Fitting a helical minibinder to an ATP synthase epsilon chain

This site asks one small protein to satisfy two kinds of surface. The target, the ATP synthase epsilon chain from unclassified Actinomycetales, presents a largely hydrophobic sheet bordered by polar loops, then a helix and tail rich in alanine and acidic residues. A binder has to cover the nonpolar patches without leaving nearby polar groups stranded.

Target sequence: MAGKTLRVDVVSPTGVVWSGEASQVTVPSEAGSLGVLPGREPVLAVLKEGDVRVFAGGGSQDLPISGGFVSVDDDVVTVVTSDPTTLAEFAADQAAATEEA

Starting binder: SEEEERRKIKEAMIELLKEFLSQAKFRIKMYEETVEKKKKSKNYKKYEKNIKILEEAIKELKGLRELLKRSIKRLKKQ

This is the structural model for those sequences.
Amino acid sequence: MAGKTLRVDVVSPTGVVWSGEASQVTVPSEAGSLGVLPGREPVLAVLKEGDVRVFAGGGSQDLPISGGFVSVDDDVVTVVTSDPTTLAEFAADQAAATEEA
Amino acid sequence: SEEEERRKIKEAMIELLKEFLSQAKFRIKMYEETVEKKKKSKNYKKYEKNIKILEEAIKELKGLRELLKRSIKRLKKQ
Repeated sequence: MAGKTLRVDVVSPTGVVWSGEASQVTVPSEAGSLGVLPGREPVLAVLKEGDVRVFAGGGSQDLPISGGFVSVDDDVVTVVTSDPTTLAEFAADQAAATEEA
Repeated sequence: SEEEERRKIKEAMIELLKEFLSQAKFRIKMYEETVEKKKKSKNYKKYEKNIKILEEAIKELKGLRELLKRSIKRLKKQ
């Protein structure tokens, strides 16, 4: 059951950008593109502007980020980025702020 | 050194995740209080769409909150 996939979470201040099981992820480390497969030794790194590429479901997705951090340990990959607020968060804030005078 | 640099990266990442967690908790509380107020309003139907938007946002924020807690915990052990 274990060791053949990665648990990947890509988070921003406004929500989860991507979350799920993946066979591989590639991140734009400052030292160059960093590939992660199951069984990789622990990594902590600073990320530069570029794409996080997630391989899942027989295909891949590119998630553009402006920078951030990555942590890899025990096949768990966490990417943290400070990308801007989404339209969905803006709509919720507007709904909360709507008050009748 | 490499060990000192790794420690700095870890600390910066934990601090950022804690900031995200704090924001999520604050928004959950604020939206829940707002939903409660709108549901008690005599103009409840006027706010029905807004309540639905807020309830969906609360559900998503609670999921994010739990993910952030797990991520911070895992990172502290790394």

All structures and binding outcomes here are computational estimates, and none has been measured. The binder has two helices and 78 residues. At the outset, its I9, A12, M13, L16 and L17 lie against the target's sheet, around L44, F69 and V80, while its R27 forms salt bridges with the target's E89 and D93. Each variant makes one swap in the best design so far and is compared with it.

Variant 1. R74F replaces a second-helix arginine that hydrogen-bonds to the backbone of target D73 and rests against V76. Here the swap lowers predicted binding. The phenyl ring touches both residues but cannot make the hydrogen bond, and binder R6 loses contact with target L44. A positive side chain probably suits this acidic turn better. The starting design stays.

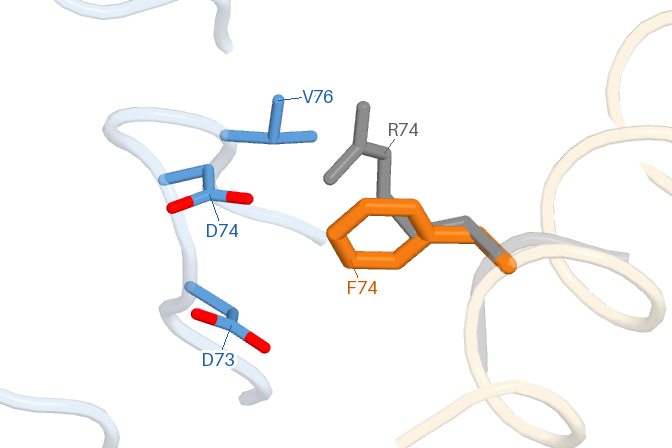
R74F near target D73, D74 and V76, with the old side chain gray, the new one orange and target residues blue. Dashes in these pictures mark polar contacts in a single prediction; a bond that most other predictions lack is treated as absent in the text.

Variant 2. L67F enlarges a second-helix leucine lying against target D9, V11 and V16. Set against the starting design, the variant is indistinguishable in predicted binding. Phenylalanine meets the same three residues, so the extra bulk apparently fits but reaches nothing new. Leucine stays.

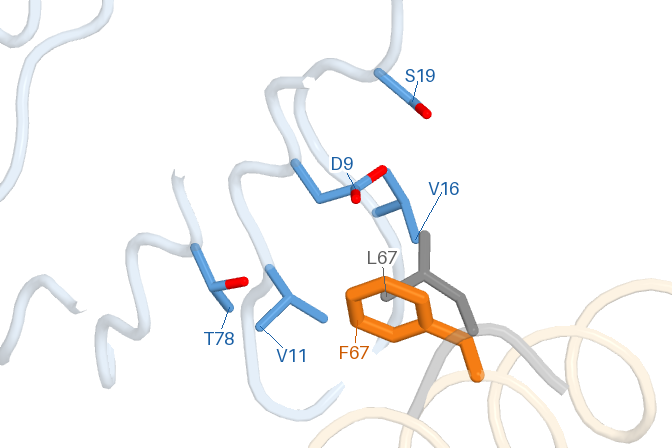
L67F with target D9, V11, V16, S19 and T78.

Variant 3. K46H changes a second-helix lysine that has no consistent contact with the target. With this swap, modelled binding gets worse. The histidine cannot be placed reliably, so contacts offer no explanation. Lysine is kept.

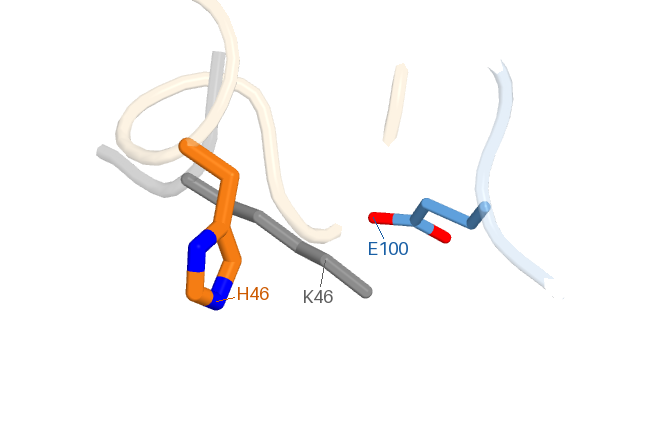
K46H with target E100.

Variant 4. M13L alters a first-helix methionine spread across target F69, V70, S71, T78 and V80. As far as predicted binding goes, the swap is neutral. The shorter, branched leucine keeps only F69 and V80. Elsewhere, binder N43 gains a hydrogen bond to target E100, and binder Q78 loses one to target S71. Covering the two hydrophobic residues may be what matters most here. Methionine remains.

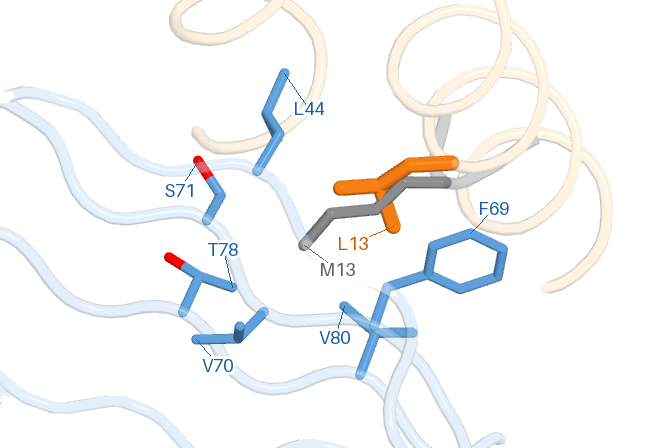
M13L with target L44, F69, V70, S71, T78 and V80.

Variant 5. F20Y adds a hydroxyl to a first-helix ring that sits against target S12, P13, V80 and T81. Here the swap greatly raises predicted binding. Tyrosine preserves that packing and adds a hydrogen bond to the backbone of T81. The likely advantage is that the ring already occupies the right place, so its hydroxyl reaches a polar partner with little rearrangement. This becomes the best design so far.

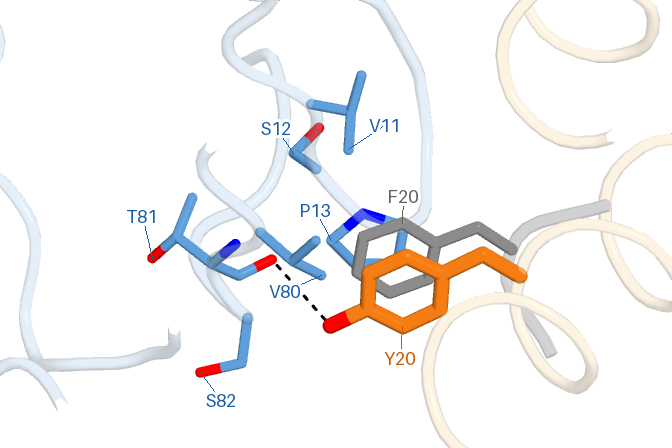
F20Y with target V11, S12, P13, V80, T81 and S82.

Variant 6. Y20M exchanges that tyrosine, with its packing and its bond to target T81, for a flexible thioether. Against the best design so far, the variant's computed binding is far inferior. Methionine touches target V11, S12, P13 and V80 but loses T81 altogether. Together with phenylalanine, this suggests that nonpolar filling is not enough and that the position rewards a ring with a polar tip. Y20 stays.

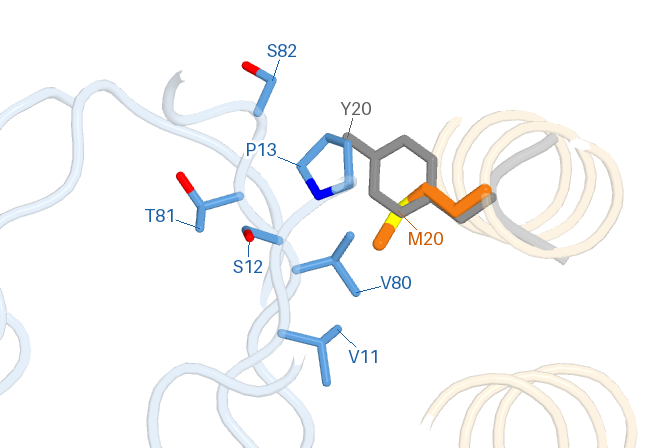
Y20M with target V11, S12, P13, V80, T81 and S82.

Variant 7. K38S shortens a lysine near the end of the first helix that hydrogen-bonds to the backbone of target T98. When it comes to this swap, predicted binding gets worse. Serine bonds to target E99 instead, and binder T34 shifts from target A96 to E99. The new bond seems a poor substitute for lysine's reach and positive charge beside an acidic tail. The swap is dropped.

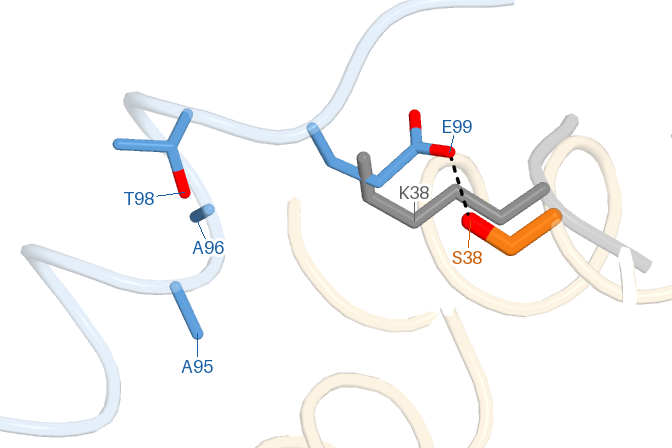
K38S with target A95, A96, T98 and E99.

Variant 8. E60L puts a hydrophobic side chain in place of a second-helix glutamate with no lasting target contact. For modelled binding, the swap is detrimental. Leucine finds no steady partner either, so the contacts leave the loss unexplained. Glutamate stays.

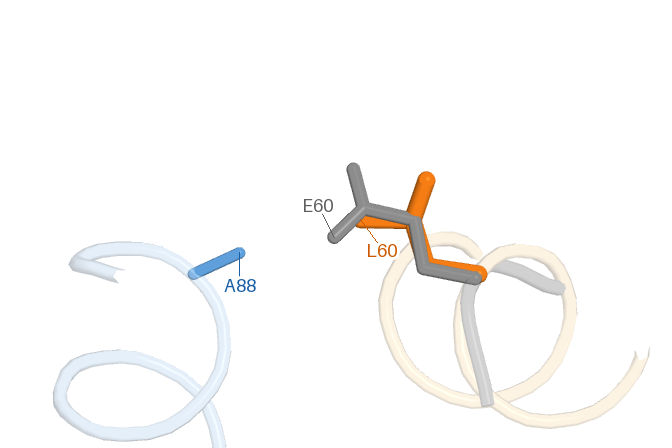
E60L with target A88.

Variant 9. Q23L replaces a first-helix glutamine that only grazes target P13. Here the swap keeps predicted binding steady. Leucine does settle against the proline, but this small nonpolar contact may be too peripheral to matter. Glutamine is retained.

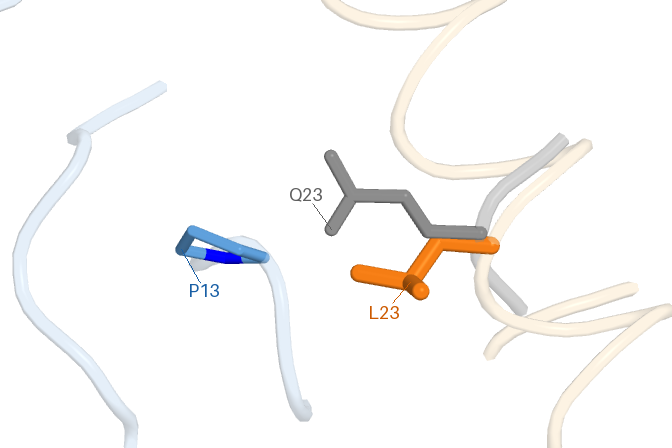
Q23L with target P13.

Variant 10. R74N puts a short, neutral amide in place of the arginine that bonds to the backbone of target D73 and touches V76. Compared with the best design so far, the variant is predicted to bind less well. Asparagine holds no steady contact, and binder Q78 loses its hydrogen bond to the backbone of target V72. Polarity without arginine's length and charge appears insufficient. Arginine stays.

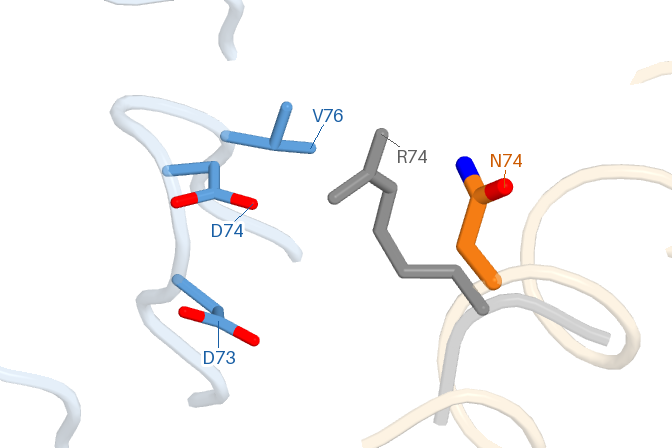
R74N with target D73, D74 and V76.

Variant 11. R74Y offers a ring and a hydroxyl at the same arginine's site, against target D73 and V76. With this swap, computed binding gets much worse. Tyrosine reproduces both the backbone hydrogen bond and the packing, yet binder M13 loses target T78 and V80, and binder Q78 loses its bond to target S71. The rigid ring may disturb how the binder sits on the sheet. All three replacements also remove a positive charge near target D73 and D74, a plausible shared cause that the hydrogen bond alone cannot supply. R74 is kept.

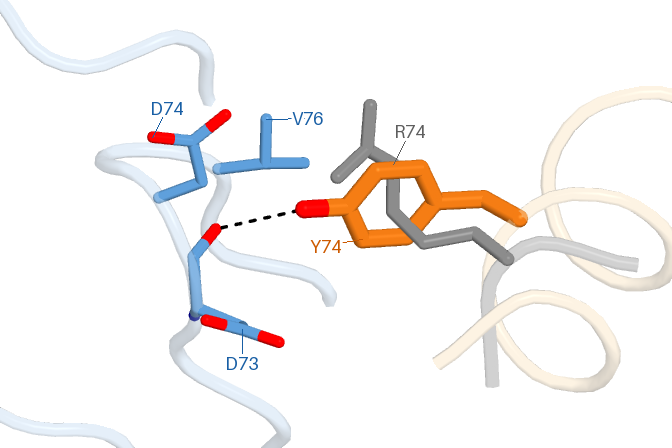
R74Y with target D73, D74 and V76.

Variant 12. L64Y replaces a second-helix leucine that, in the best design so far, touches target V11, G15 and V16. As far as predicted binding goes, the swap is beneficial. Tyrosine keeps those contacts, adds T14 and hydrogen-bonds to the backbone of S12 and P13. Some packing is lost elsewhere: binder M13 on target T78, binder Y20 on target T81, and binder Y31 on target A96. Pairing with the loop's backbone while still covering the valines probably outweighs this. The new best design so far carries both Y20 and Y64.

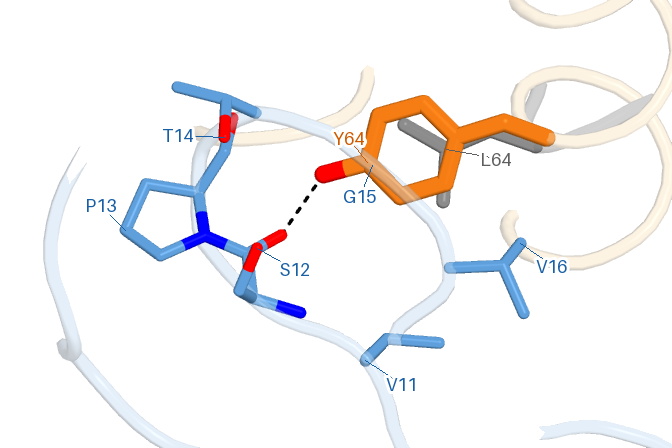
L64Y with target V11, S12, P13, T14, G15 and V16.

Variant 13. K46Y changes a lysine that now just brushes target A101. Here the swap leaves modelled binding steady. Tyrosine leans on target E100, binder N43 touches and hydrogen-bonds to that glutamate, and binder Y31 regains target A96. Binder Q78 loses its bond to the backbone of target V72. Contacts at the tip of a probably mobile tail may be worth little. Since tyrosine is tolerated, loss of charge alone is unlikely to explain the histidine result. Lysine stays.

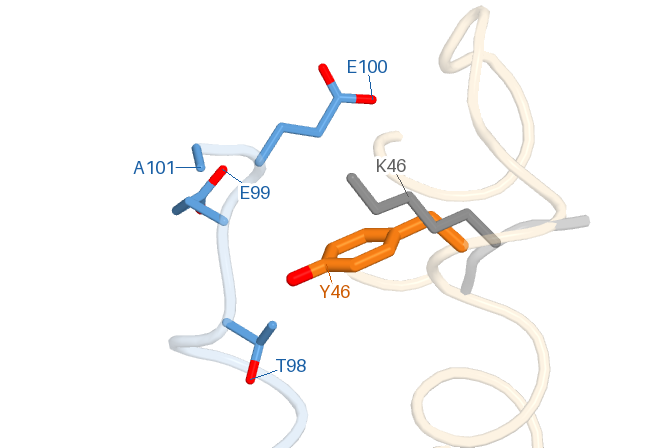
K46Y with target T98, E99, E100 and A101.

Variant 14. S71A removes the hydroxyl from the binder's own S71, a second-helix residue in faint contact with target T78. Set against the best design so far, the variant is indistinguishable in predicted binding. Alanine is just as marginal a contact, suggesting that the hydroxyl contributes little. Binder L67 picks up target V11, while binder Q78 loses its bond to the backbone of target V72. Serine remains.

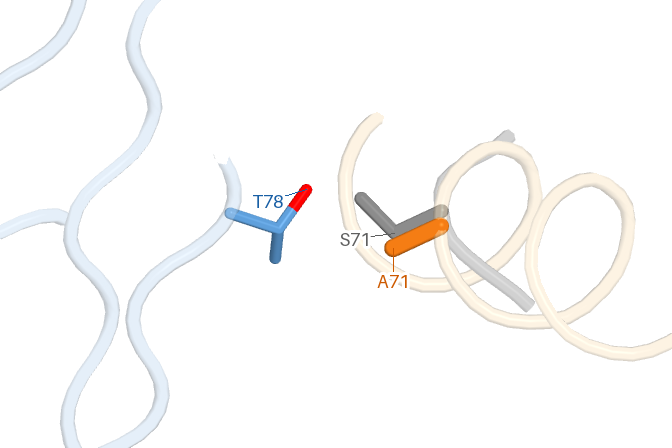
Binder S71A with target T78.

Variant 15. L16F enlarges a first-helix leucine lying on target F69 and V80. When it comes to this swap, predicted binding stays where it was. The ring keeps F69 but gives up V80. Binder M13 and Y31 regain target T78 and A96 respectively, and binder Q78 again loses its bond to target V72. The larger side chain seems to redistribute packing without improving it. Leucine stays.

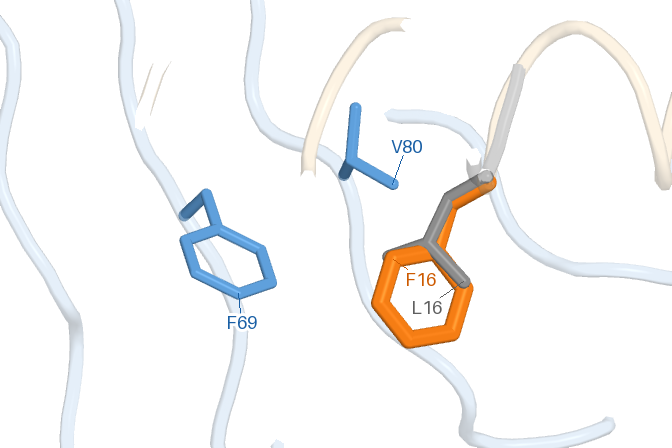
L16F with target F69 and V80.

Variant 16. N50S trims a second-helix asparagine that touches target A95 and T98 and hydrogen-bonds to the threonine. For computed binding, the swap is neutral. Serine keeps only A95, so the link to T98 looks dispensable. Asparagine is retained.

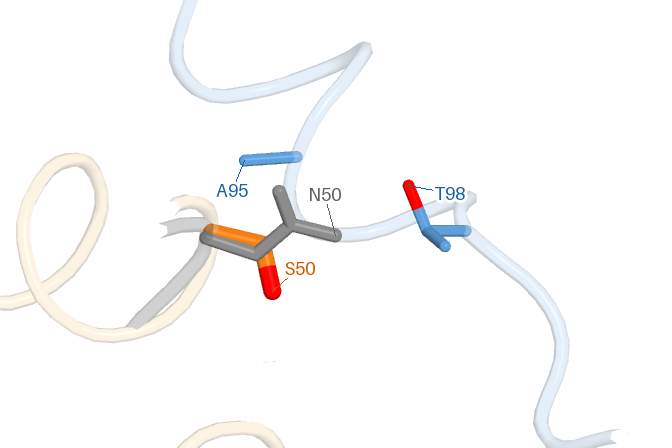
N50S with target A95 and T98.

Variant 17. Y47Q replaces a second-helix tyrosine resting on target E99. Here the swap keeps predicted binding steady. Glutamine only skims target T98, E99 and E100, and binder Q78 loses its bond to the backbone of target V72. Ring packing on this tail apparently adds little. Tyrosine stays.

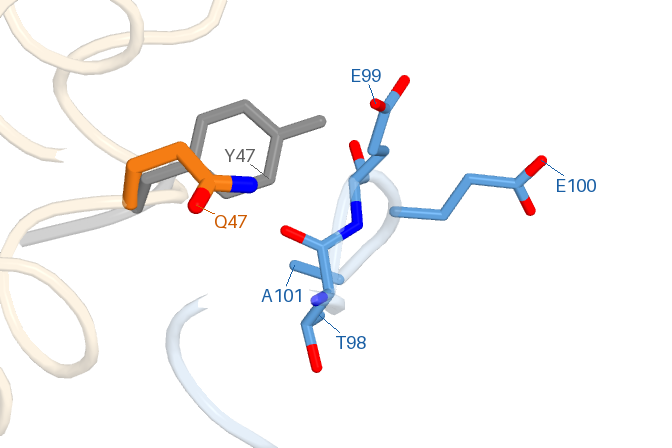
Y47Q with target T98, E99, E100 and A101.

Variant 18. N50M puts a longer, nonpolar side chain in place of the asparagine that touches target A95 and bonds to T98. Against the best design so far, the variant's predicted binding is inferior. Methionine keeps only A95. Binder L54 loses that alanine, while binder K38 gains contact with target E99. Serine gave up T98 without a penalty, so the likelier cause is methionine's bulk displacing neighbouring packing. The swap is dropped.

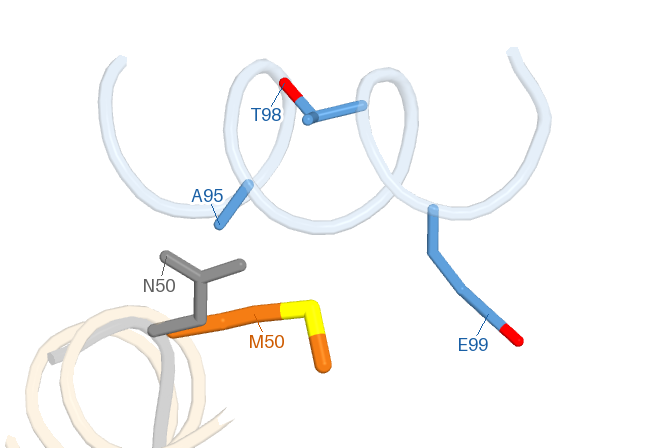
N50M with target A95, T98 and E99.

The best design overall is variant 12, which carries F20Y and L64Y. Its interface is modelled with confidence, and it is predicted to bind far better than the starting design.

Final binder: SEEEERRKIKEAMIELLKEYLSQAKFRIKMYEETVEKKKKSKNYKKYEKNIKILEEAIKELKGYRELLKRSIKRLKKQ

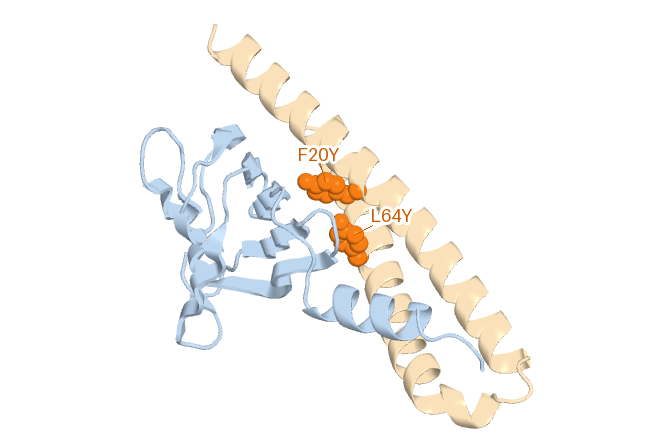
The whole final complex, with the target pale blue, the binder pale orange and the side chains that differ from the start shown as orange spheres.

The predictions favor a binder that covers this target's hydrophobic sheet and pairs with the backbone at its edge. Tyrosines at binder positions 20 and 64 do both. In the final model, Y20 packs on target S12, P13 and V80 and hydrogen-bonds to S82 and the backbone of T81, while Y64 covers target V11 and T14 through V16 and bonds to the backbone of S12 and P13. Binder I9, A12, M13, L16 and L17 supply nonpolar packing around target F69 and V80. Leucine serves equally at 13, and larger rings at 16 or 67 bring no predicted gain.

Near the target's acidic stretches, the predictions favor long, positive side chains, namely binder R74 and K38. Binder R27 and Y31 pair with the acidic helix, and I53 and L54 cover its alanines, though these positions were not varied. Position 50 does best with a small polar residue. The swaps to avoid are methionine at 20 or 50, an aromatic ring or asparagine at 74, serine at 38 and, for reasons the contacts do not reveal, histidine at 46 and leucine at 60. Extra contacts with the tip of the target's tail are not predicted to help.